# Side-chain substitutions at a nanobody interface with Rrp40

The surface covered by the nanobody on ribosomal RNA-processing protein 40 (Rrp40) from Diversisporales comprised several strands, a helical region and the surrounding loops, and mixed charged with nonpolar side chains.

Target sequence: MKPTKSTERTRLKVVLPGDTVSLEVTTPGITLGPGLIQAGEFITCTKAGVLVCSGSTYWIETDQKRYIPETGEHVVGRISGKGGEFYRVDVGSAHQAILPFLAFENATKKNRPNFNIGDLIYARVSLANKDMDPELQCFNPTNNKAEGFGKLEGGMVLKCSLRYCQRLLTQETDICKLLGQKLQFELSIGMNGRVWLSSDTIKHISLVYNALKQAETLNNNECKTLVSKLVV

Starting nanobody: QVKLEESGGGLVQAGRSLRLSCAASEHTFSVPLMGWFRQAPGKERESVAVIRFSGRYISYADSVKGRFTISRDNAKKTLYLQMNSLKPEDTAVYYCAAKWYNSDDWDSWGQGTQVTVSS

Predicted complex (target, then binder):
């Protein structure tokens, strides 16, 4: 019999990928759910989130809402698999997206893109509905040019709320304008709560990353103060 | 919003060169994409060249490949178009444009600069 009543889960602590977790309370054995792996004698987190348990089962709950793809939205994705004629891409949606090999500028059966598992990509949602895996493309459909879609190399990815990404895209927040007066940097903003950023030096990447992260909870006056204190 | 101002247009003989400049004023030059477009009389505006902030992506229209070179100087907040071996068919108003967030549409446009190539 599968119980229909929820067993209350216990929230233990916030974790990051790579964190080692000591699970001291269970004998007999522990069941590891999503986000946890056993590495020898240690249990390691593979996801950011909140470590939770129910009974002897432990897993990671993510803090963010799942992204729901809509046609025309731009996303920052990670190549997660490779099929016969397509890549599978993690964009943070319920189902992994499909990215056809021909969905690139100048792609042909003989001239295919070359991506590895784990590569970052900036793409546009070409087809989304509830009955199918979302489909992506790496070109602007109005002129068939890449125009910034494709592989993202170097830089860093900031994960943030879906609402914050919307504020960045619509310029509701002044943070990018303010930062740009002091630093040079590049963004690729995904509607899926992922912002890729790059700059000339690791120092500048770190300054932009930290400022963008802090600004998520700030109004524009507070953003002005934050940026005025930056030492470049 | 990025304000863009083109310069460097003018009248030039076929076979000669011009260099267009586009200054980004009042705002950051940290936009991910910039480009040059052109519109000849009676024709639709067309993409000439596009460049990412990093310089890793550059695209040219087929009609200008090998003759035109796009570049950007991020420190000077300036976009350039070096136009060599000009032809009368290159006569057009040239526009600088920018995409701040990689939308489907280009977000910011300059007012344009006239390039006229005489035989």

All structures and outcomes described here were predicted by computation, and none was measured. Numbering is sequential along each chain and follows no antibody scheme. Each variant was made from, and compared with, the best nanobody so far, termed the baseline.

## The target loop around Glu147 and its surroundings

The first variant was p.Arg56Gln + p.Tyr57Val + p.Tyr101Phe + p.Asp104Tyr. Binder Arg56 had grazed target Glu153, Tyr57 had hydrogen-bonded to target Glu105 and Glu147, Tyr101 had rested on target Ile189, and Asp104 had formed a salt bridge with target Arg124. With these substitutions applied, predicted binding was reduced. No reliable pose emerged, so loss of the salt bridge was only one possible cause.

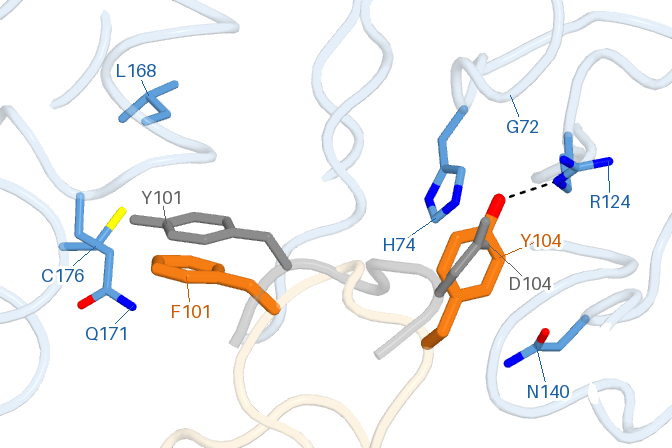
Substitutions p.Tyr101Phe + p.Asp104Tyr near target Arg124, Asn140 and Gln171, with old side chains in gray, new ones in orange and target residues in blue. In every panel, a dashed line is a polar contact in that particular model; the description keeps to bonds found in a majority of the models.

In p.Arg56His + p.Lys99Phe, the peripheral arginine was replaced along with binder Lys99, the salt-bridge partner of target Glu147. This variant was predicted to bind far less strongly than the baseline. Its placement was uncertain, but phenylalanine could not have preserved the charge pair.

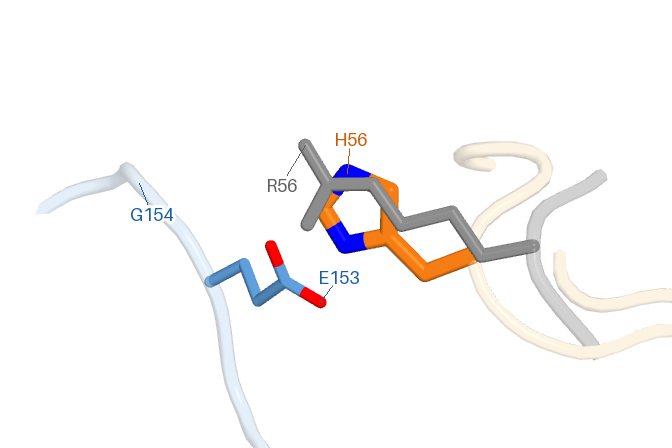
Substitution p.Arg56His beside target Glu153 and Gly154.

The pair p.Thr28Arg + p.Leu33Phe altered residues lying against target Gly180 and Glu147, respectively. Its computed affinity trailed that of the baseline. Binder Arg28 only brushed the target helix, while Phe33 lay on target Gly148, suggesting that the larger side chains fitted less well.

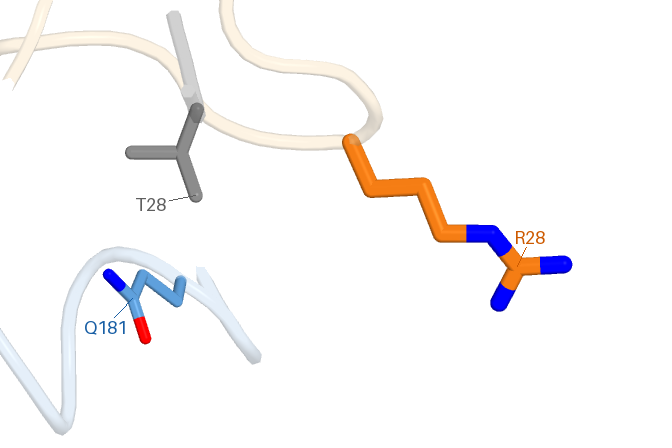
Substitution p.Thr28Arg near target Gln181, with the old binder superposed on the new pose.

The variant p.Leu33Arg + p.Tyr57Phe + p.Ser59Tyr + p.Trp106Asn changed two binder residues that lay on target Glu147, Leu33 and Tyr57, and two that skimmed the same loop. Modelled binding was greatly reduced. The complex could not be placed with confidence, leaving the cause unresolved.

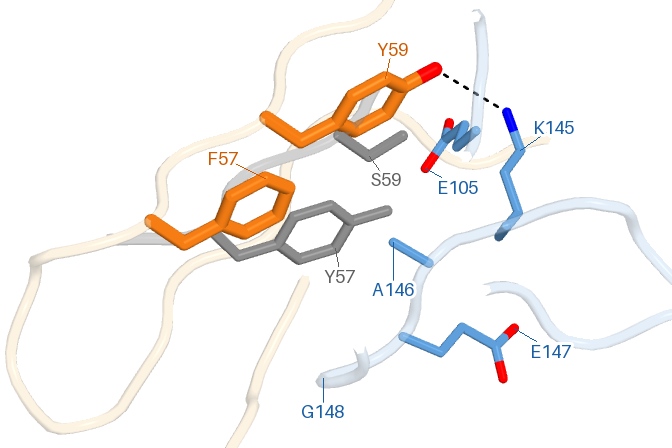
Substitutions p.Tyr57Phe + p.Ser59Tyr near target Glu105 and Lys145 to Gly148.

In p.Phe53Val + p.Tyr57Glu, the binder gave up one ring covering target Gln184 to Glu186 and another on target Ala146 and Glu147. The variant seemed, in the model, to bind about as strongly as the baseline, and was not retained. Binder Val53 still met target Glu186, whereas Glu57 found no stable partner. Neither ring therefore appeared indispensable.

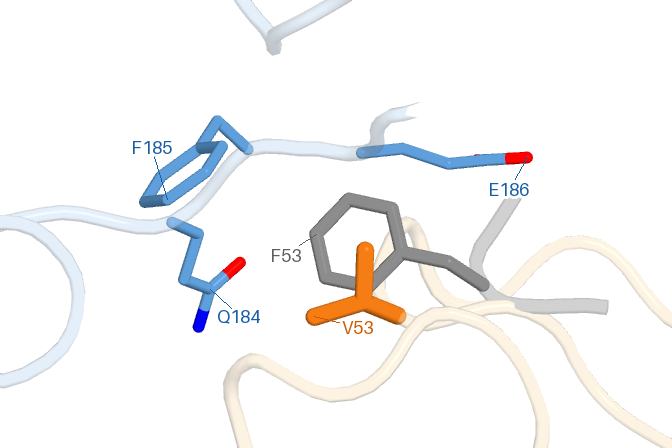
Substitution p.Phe53Val against target Gln184, Phe185 and Glu186.

Both residues replaced in p.Leu33Phe + p.Lys99Asp had contacted target Glu147. The expected affinity fell far below that of the baseline. No dependable structure was obtained, although exchanging a salt bridge for two neighbouring negative charges would plausibly be costly.

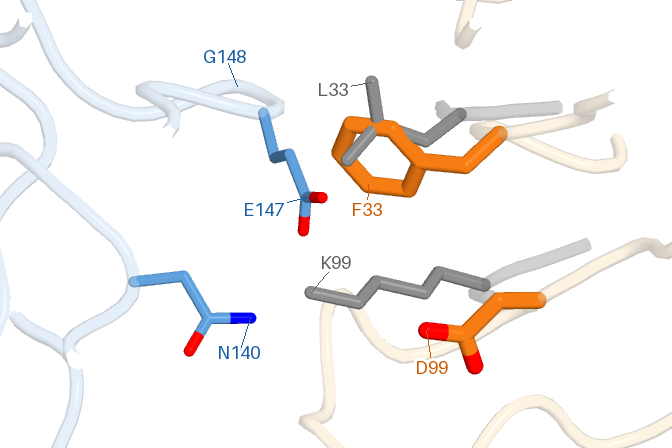
Substitutions p.Leu33Phe + p.Lys99Asp near target Asn140, Glu147 and Gly148.

The pair p.Leu33Ile + p.Tyr57Leu likewise replaced two neighbours of target Glu147. With it applied, predicted binding was reduced. Neither new residue held a steady contact. Since removal of the tyrosine had been tolerated earlier, the altered branching at binder position 33 may have mattered.

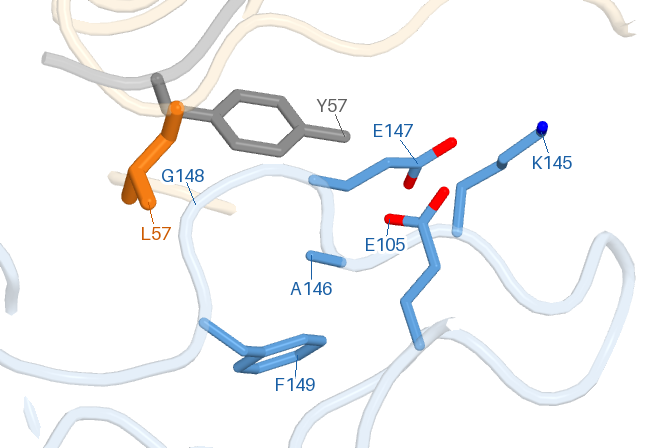
Substitution p.Tyr57Leu beside target Glu105, Ala146 and Glu147.

## The target helices and the Glu186 strand

In p.Phe29Tyr + p.Tyr101Leu, the original phenylalanine had no persistent contact, and the tyrosine lay on target Ile189. This variant was predicted to bind more strongly and became the baseline. Binder Tyr29 settled against target Cys176 and Lys177, while Leu101 lightly touched nonpolar residues nearby. The added helix contact was a likely contributor, though it was not tested alone.

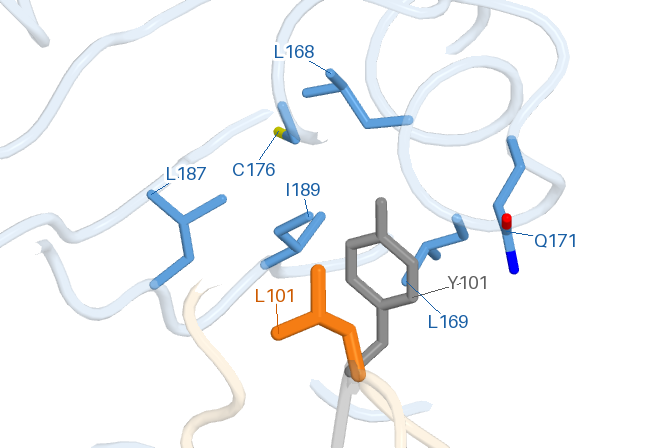
Substitution p.Tyr101Leu among target Leu169, Leu187 and Ile189.

The variant p.Phe53Leu + p.Trp106Phe changed the ring over target Gln184 to Glu186 and a tryptophan that grazed target Glu147. Its computed affinity roughly equalled that of the baseline, which was kept. Both new residues made only light contact, and a new side-chain hydrogen bond from binder Asn74 to target Gln184 perhaps compensated.

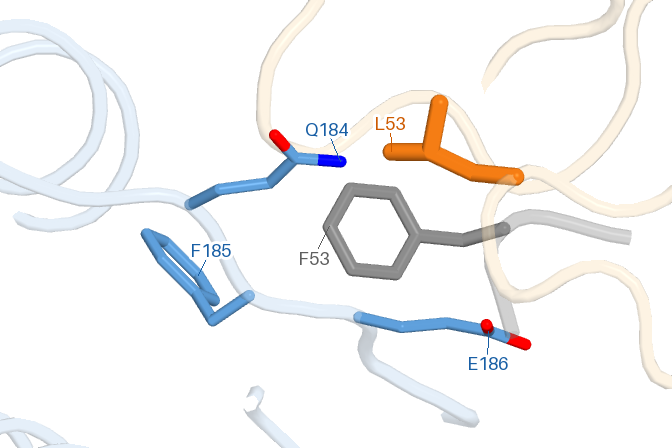
Substitution p.Phe53Leu against target Gln184, Phe185 and Glu186.

Next came p.Arg52Met + p.Tyr57Ile + p.Trp100Met + p.Ser103Ala. Binder Arg52 had paired with target Glu186 and hydrogen-bonded to target Gly148 and Ser188; the others had met the target's Glu147 loop, Gln171 and, faintly, His74. Modelled binding was reduced. The pose shifted, Met52 kept only packing against target Glu186, and binder Ser54 lost its backbone hydrogen bond to that residue. Leaving the carboxylate short of polar partners may have been unfavourable.

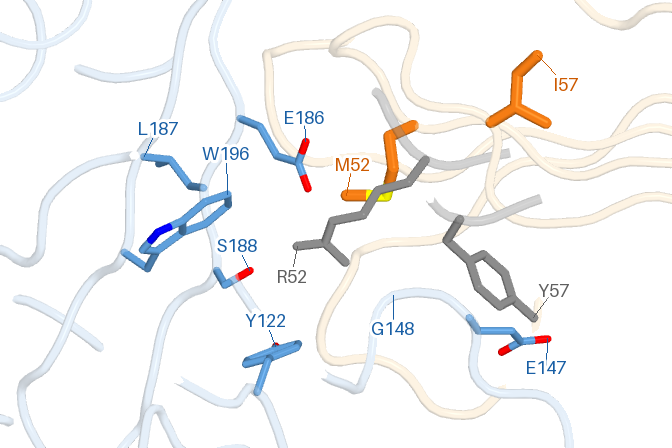
Substitutions p.Arg52Met + p.Tyr57Ile near target Glu147, Glu186 and Ser188.

In p.Tyr29Phe + p.Asp104Arg, the tyrosine had lain on the target helix and the aspartate had bonded to target His74, Arg124 and Asn140. The variant was predicted to bind less strongly than the baseline. In a shifted pose, both sets of contacts disappeared. Repulsion between binder Arg104 and target Arg124 probably contributed.

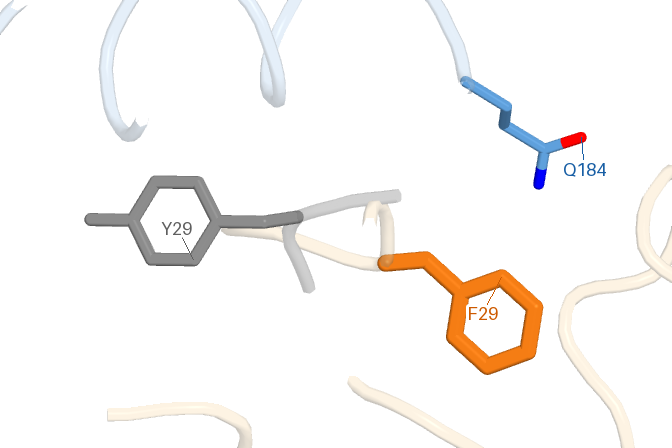
Substitution p.Tyr29Phe near target Gln184, with the old binder superposed on the new pose.

The pair p.Arg52Ser + p.Phe53Leu replaced the arginine bridging target Gly148, Glu186 and Ser188, and the ring over target Gln184 to Glu186. Its expected affinity exceeded that of the baseline, and both substitutions were carried forward. Binder Leu53 rested on target Glu186, but Ser52 had no lasting contact. The contacts did not explain the gain.

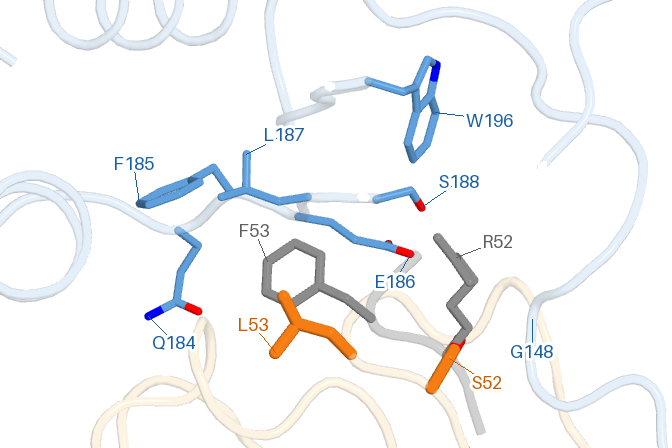
Substitutions p.Arg52Ser + p.Phe53Leu near target Gly148, Glu186 and Ser188.

## The target surface around His74 and Gln171

The variant p.Leu33Ile + p.Leu53Phe + p.Asn102Leu + p.Asp105Asn followed. The leucines had contacted target Glu147 and Glu186, binder Asn102 had hydrogen-bonded to target Tyr122 and the Ile189 backbone, and binder Asp105 had brushed target Thr142. Predicted binding was sharply reduced. Binder Leu102 kept the packing on target His74 and Leu169 without the hydrogen bonds, and Ile33 scarcely reached target Glu147. Either loss could have contributed.

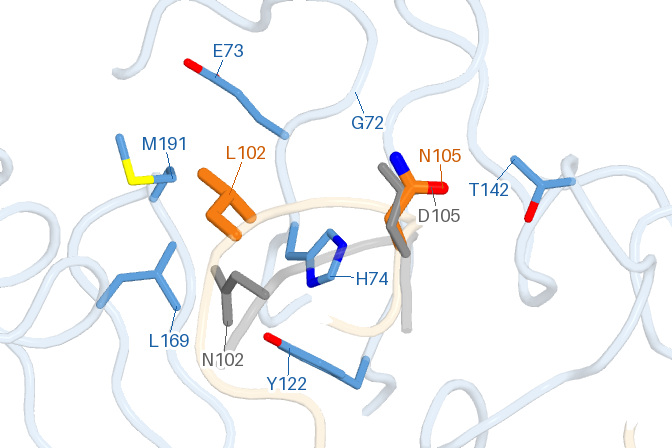
Substitutions p.Asn102Leu + p.Asp105Asn near target His74, Tyr122, Thr142 and Leu169.

In p.Ser30Asp + p.Pro32Gly + p.Ile58Thr + p.Trp100Tyr, only the serine and tryptophan had reached the target, both lightly at Gln171. The variant appeared to bind more strongly in the model and became the baseline. Of the new residues, only Asp30 made steady contact, hydrogen-bonding to target Gln171. Binder Ser52 also gained a hydrogen bond to target Glu186, and these polar contacts may have underlain the improvement.

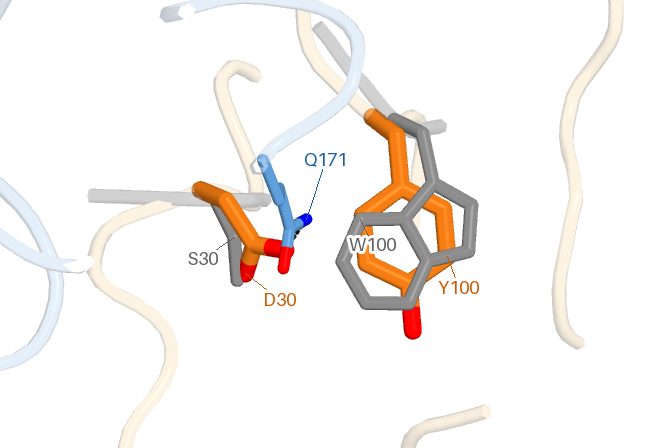
Substitutions p.Ser30Asp + p.Trp100Tyr beside target Gln171.

The pair p.Ser103Arg + p.Asp107Ser altered a serine that skimmed target His74 and an aspartate with no stable target partner. Its computed affinity exceeded that of the baseline, and it was adopted. The contacts were essentially unchanged and offered no explanation, although the binder's net charge became more positive.

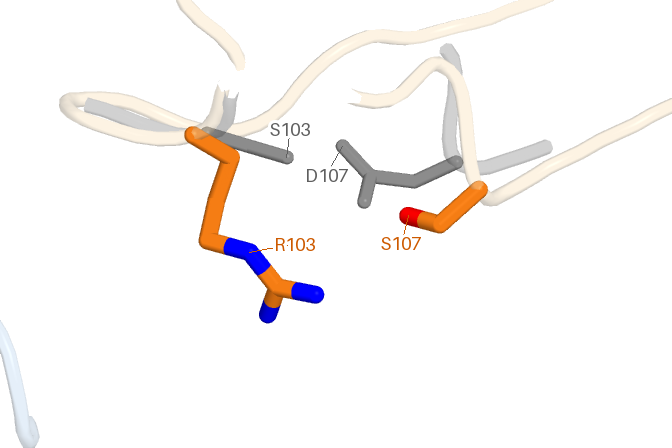
Substitutions p.Ser103Arg + p.Asp107Ser, with no target residue close enough to be drawn.

## Contacts spanning helix, strand and loop

In p.Tyr29Phe + p.Asp30Ile + p.Leu53Trp + p.Arg103Ser, the first three residues had hydrogen-bonded to the target's Leu168 backbone, Gln171 and Glu186, respectively, and the arginine had grazed target His74. Predicted binding was reduced. Those bonds gave way to packing alone, with binder Trp53 on target Gly180 and Phe185. Binder Arg56, which by now bonded to target Gly148, Glu186 and Ser188, lost these bonds too, suggesting that nonpolar contact could not replace the polar network.

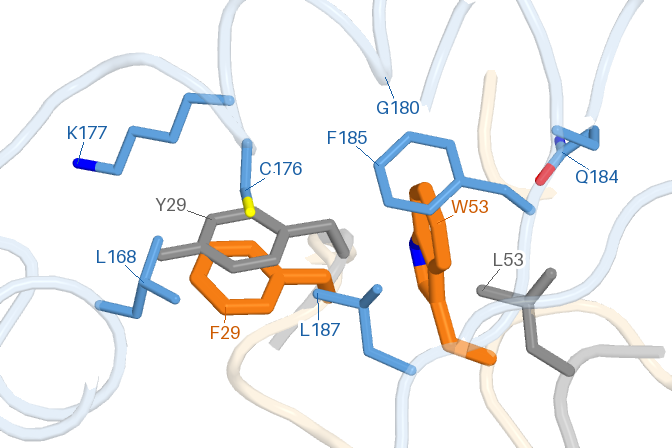
Substitutions p.Tyr29Phe + p.Leu53Trp near target Leu168, Cys176, Gly180 and Phe185.

The pair p.Arg56Tyr + p.Trp106Phe replaced that bridging arginine and a tryptophan now hydrogen-bonded to target Glu147. The variant was predicted to bind far less strongly than the baseline. Binder Tyr56 merely lay against target Glu186, and Phe106 hardly touched target Glu147. Depriving both glutamates of polar partners was the likely cause.

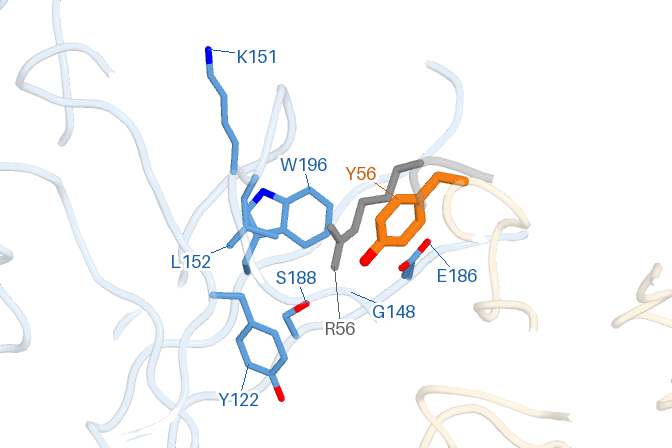
Substitution p.Arg56Tyr among target Gly148, Glu186, Ser188 and Trp196.

## The interface as a whole

The best design carried p.Phe29Tyr + p.Ser30Asp + p.Pro32Gly + p.Arg52Ser + p.Phe53Leu + p.Ile58Thr + p.Trp100Tyr + p.Tyr101Leu + p.Ser103Arg + p.Asp107Ser. Its interface was modelled with confidence, and its predicted binding was far better than that of the starting nanobody.

Final nanobody: QVKLEESGGGLVQAGRSLRLSCAASEHTYDVGLMGWFRQAPGKERESVAVISLSGRYTSYADSVKGRFTISRDNAKKTLYLQMNSLKPEDTAVYYCAAKYLNRDDWSSWGQGTQVTVSS

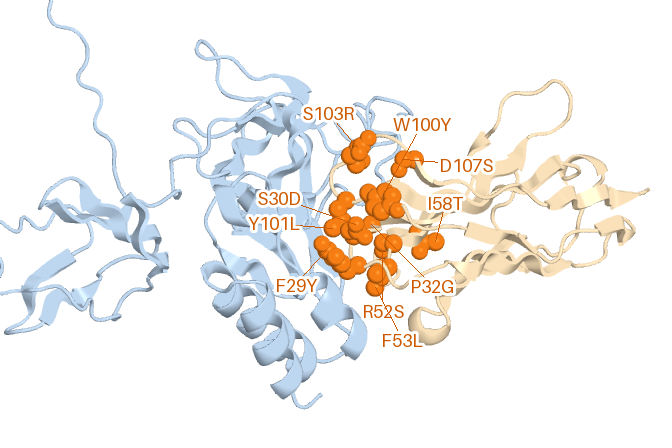
The final complex, with the target in pale blue, the binder in pale orange and side chains differing from the start as orange spheres.

The predictions favoured complementary partners for three charged target residues. Target Glu186 was met by binder Arg56 and the small hydroxyl side chains of Ser52 and Ser54, target Glu147 by binder Lys99, Trp106 and Leu33, and target Arg124 by binder Asp104. They also favoured hydrogen-bonding side chains elsewhere on the binder: tyrosine at 29 against the target's helical region, aspartate at 30 facing target Gln171, and asparagine at 102 beside target Tyr122. Leucine sufficed at binder position 53.

Because substitutions were always combined, these individual preferences remained inferences. Within that limit, the predictions argued against removing or reversing the binder's charges at 56, 99 and 104, replacing Leu33, or exchanging the polar groups at 29, 30 and 102 for purely nonpolar ones.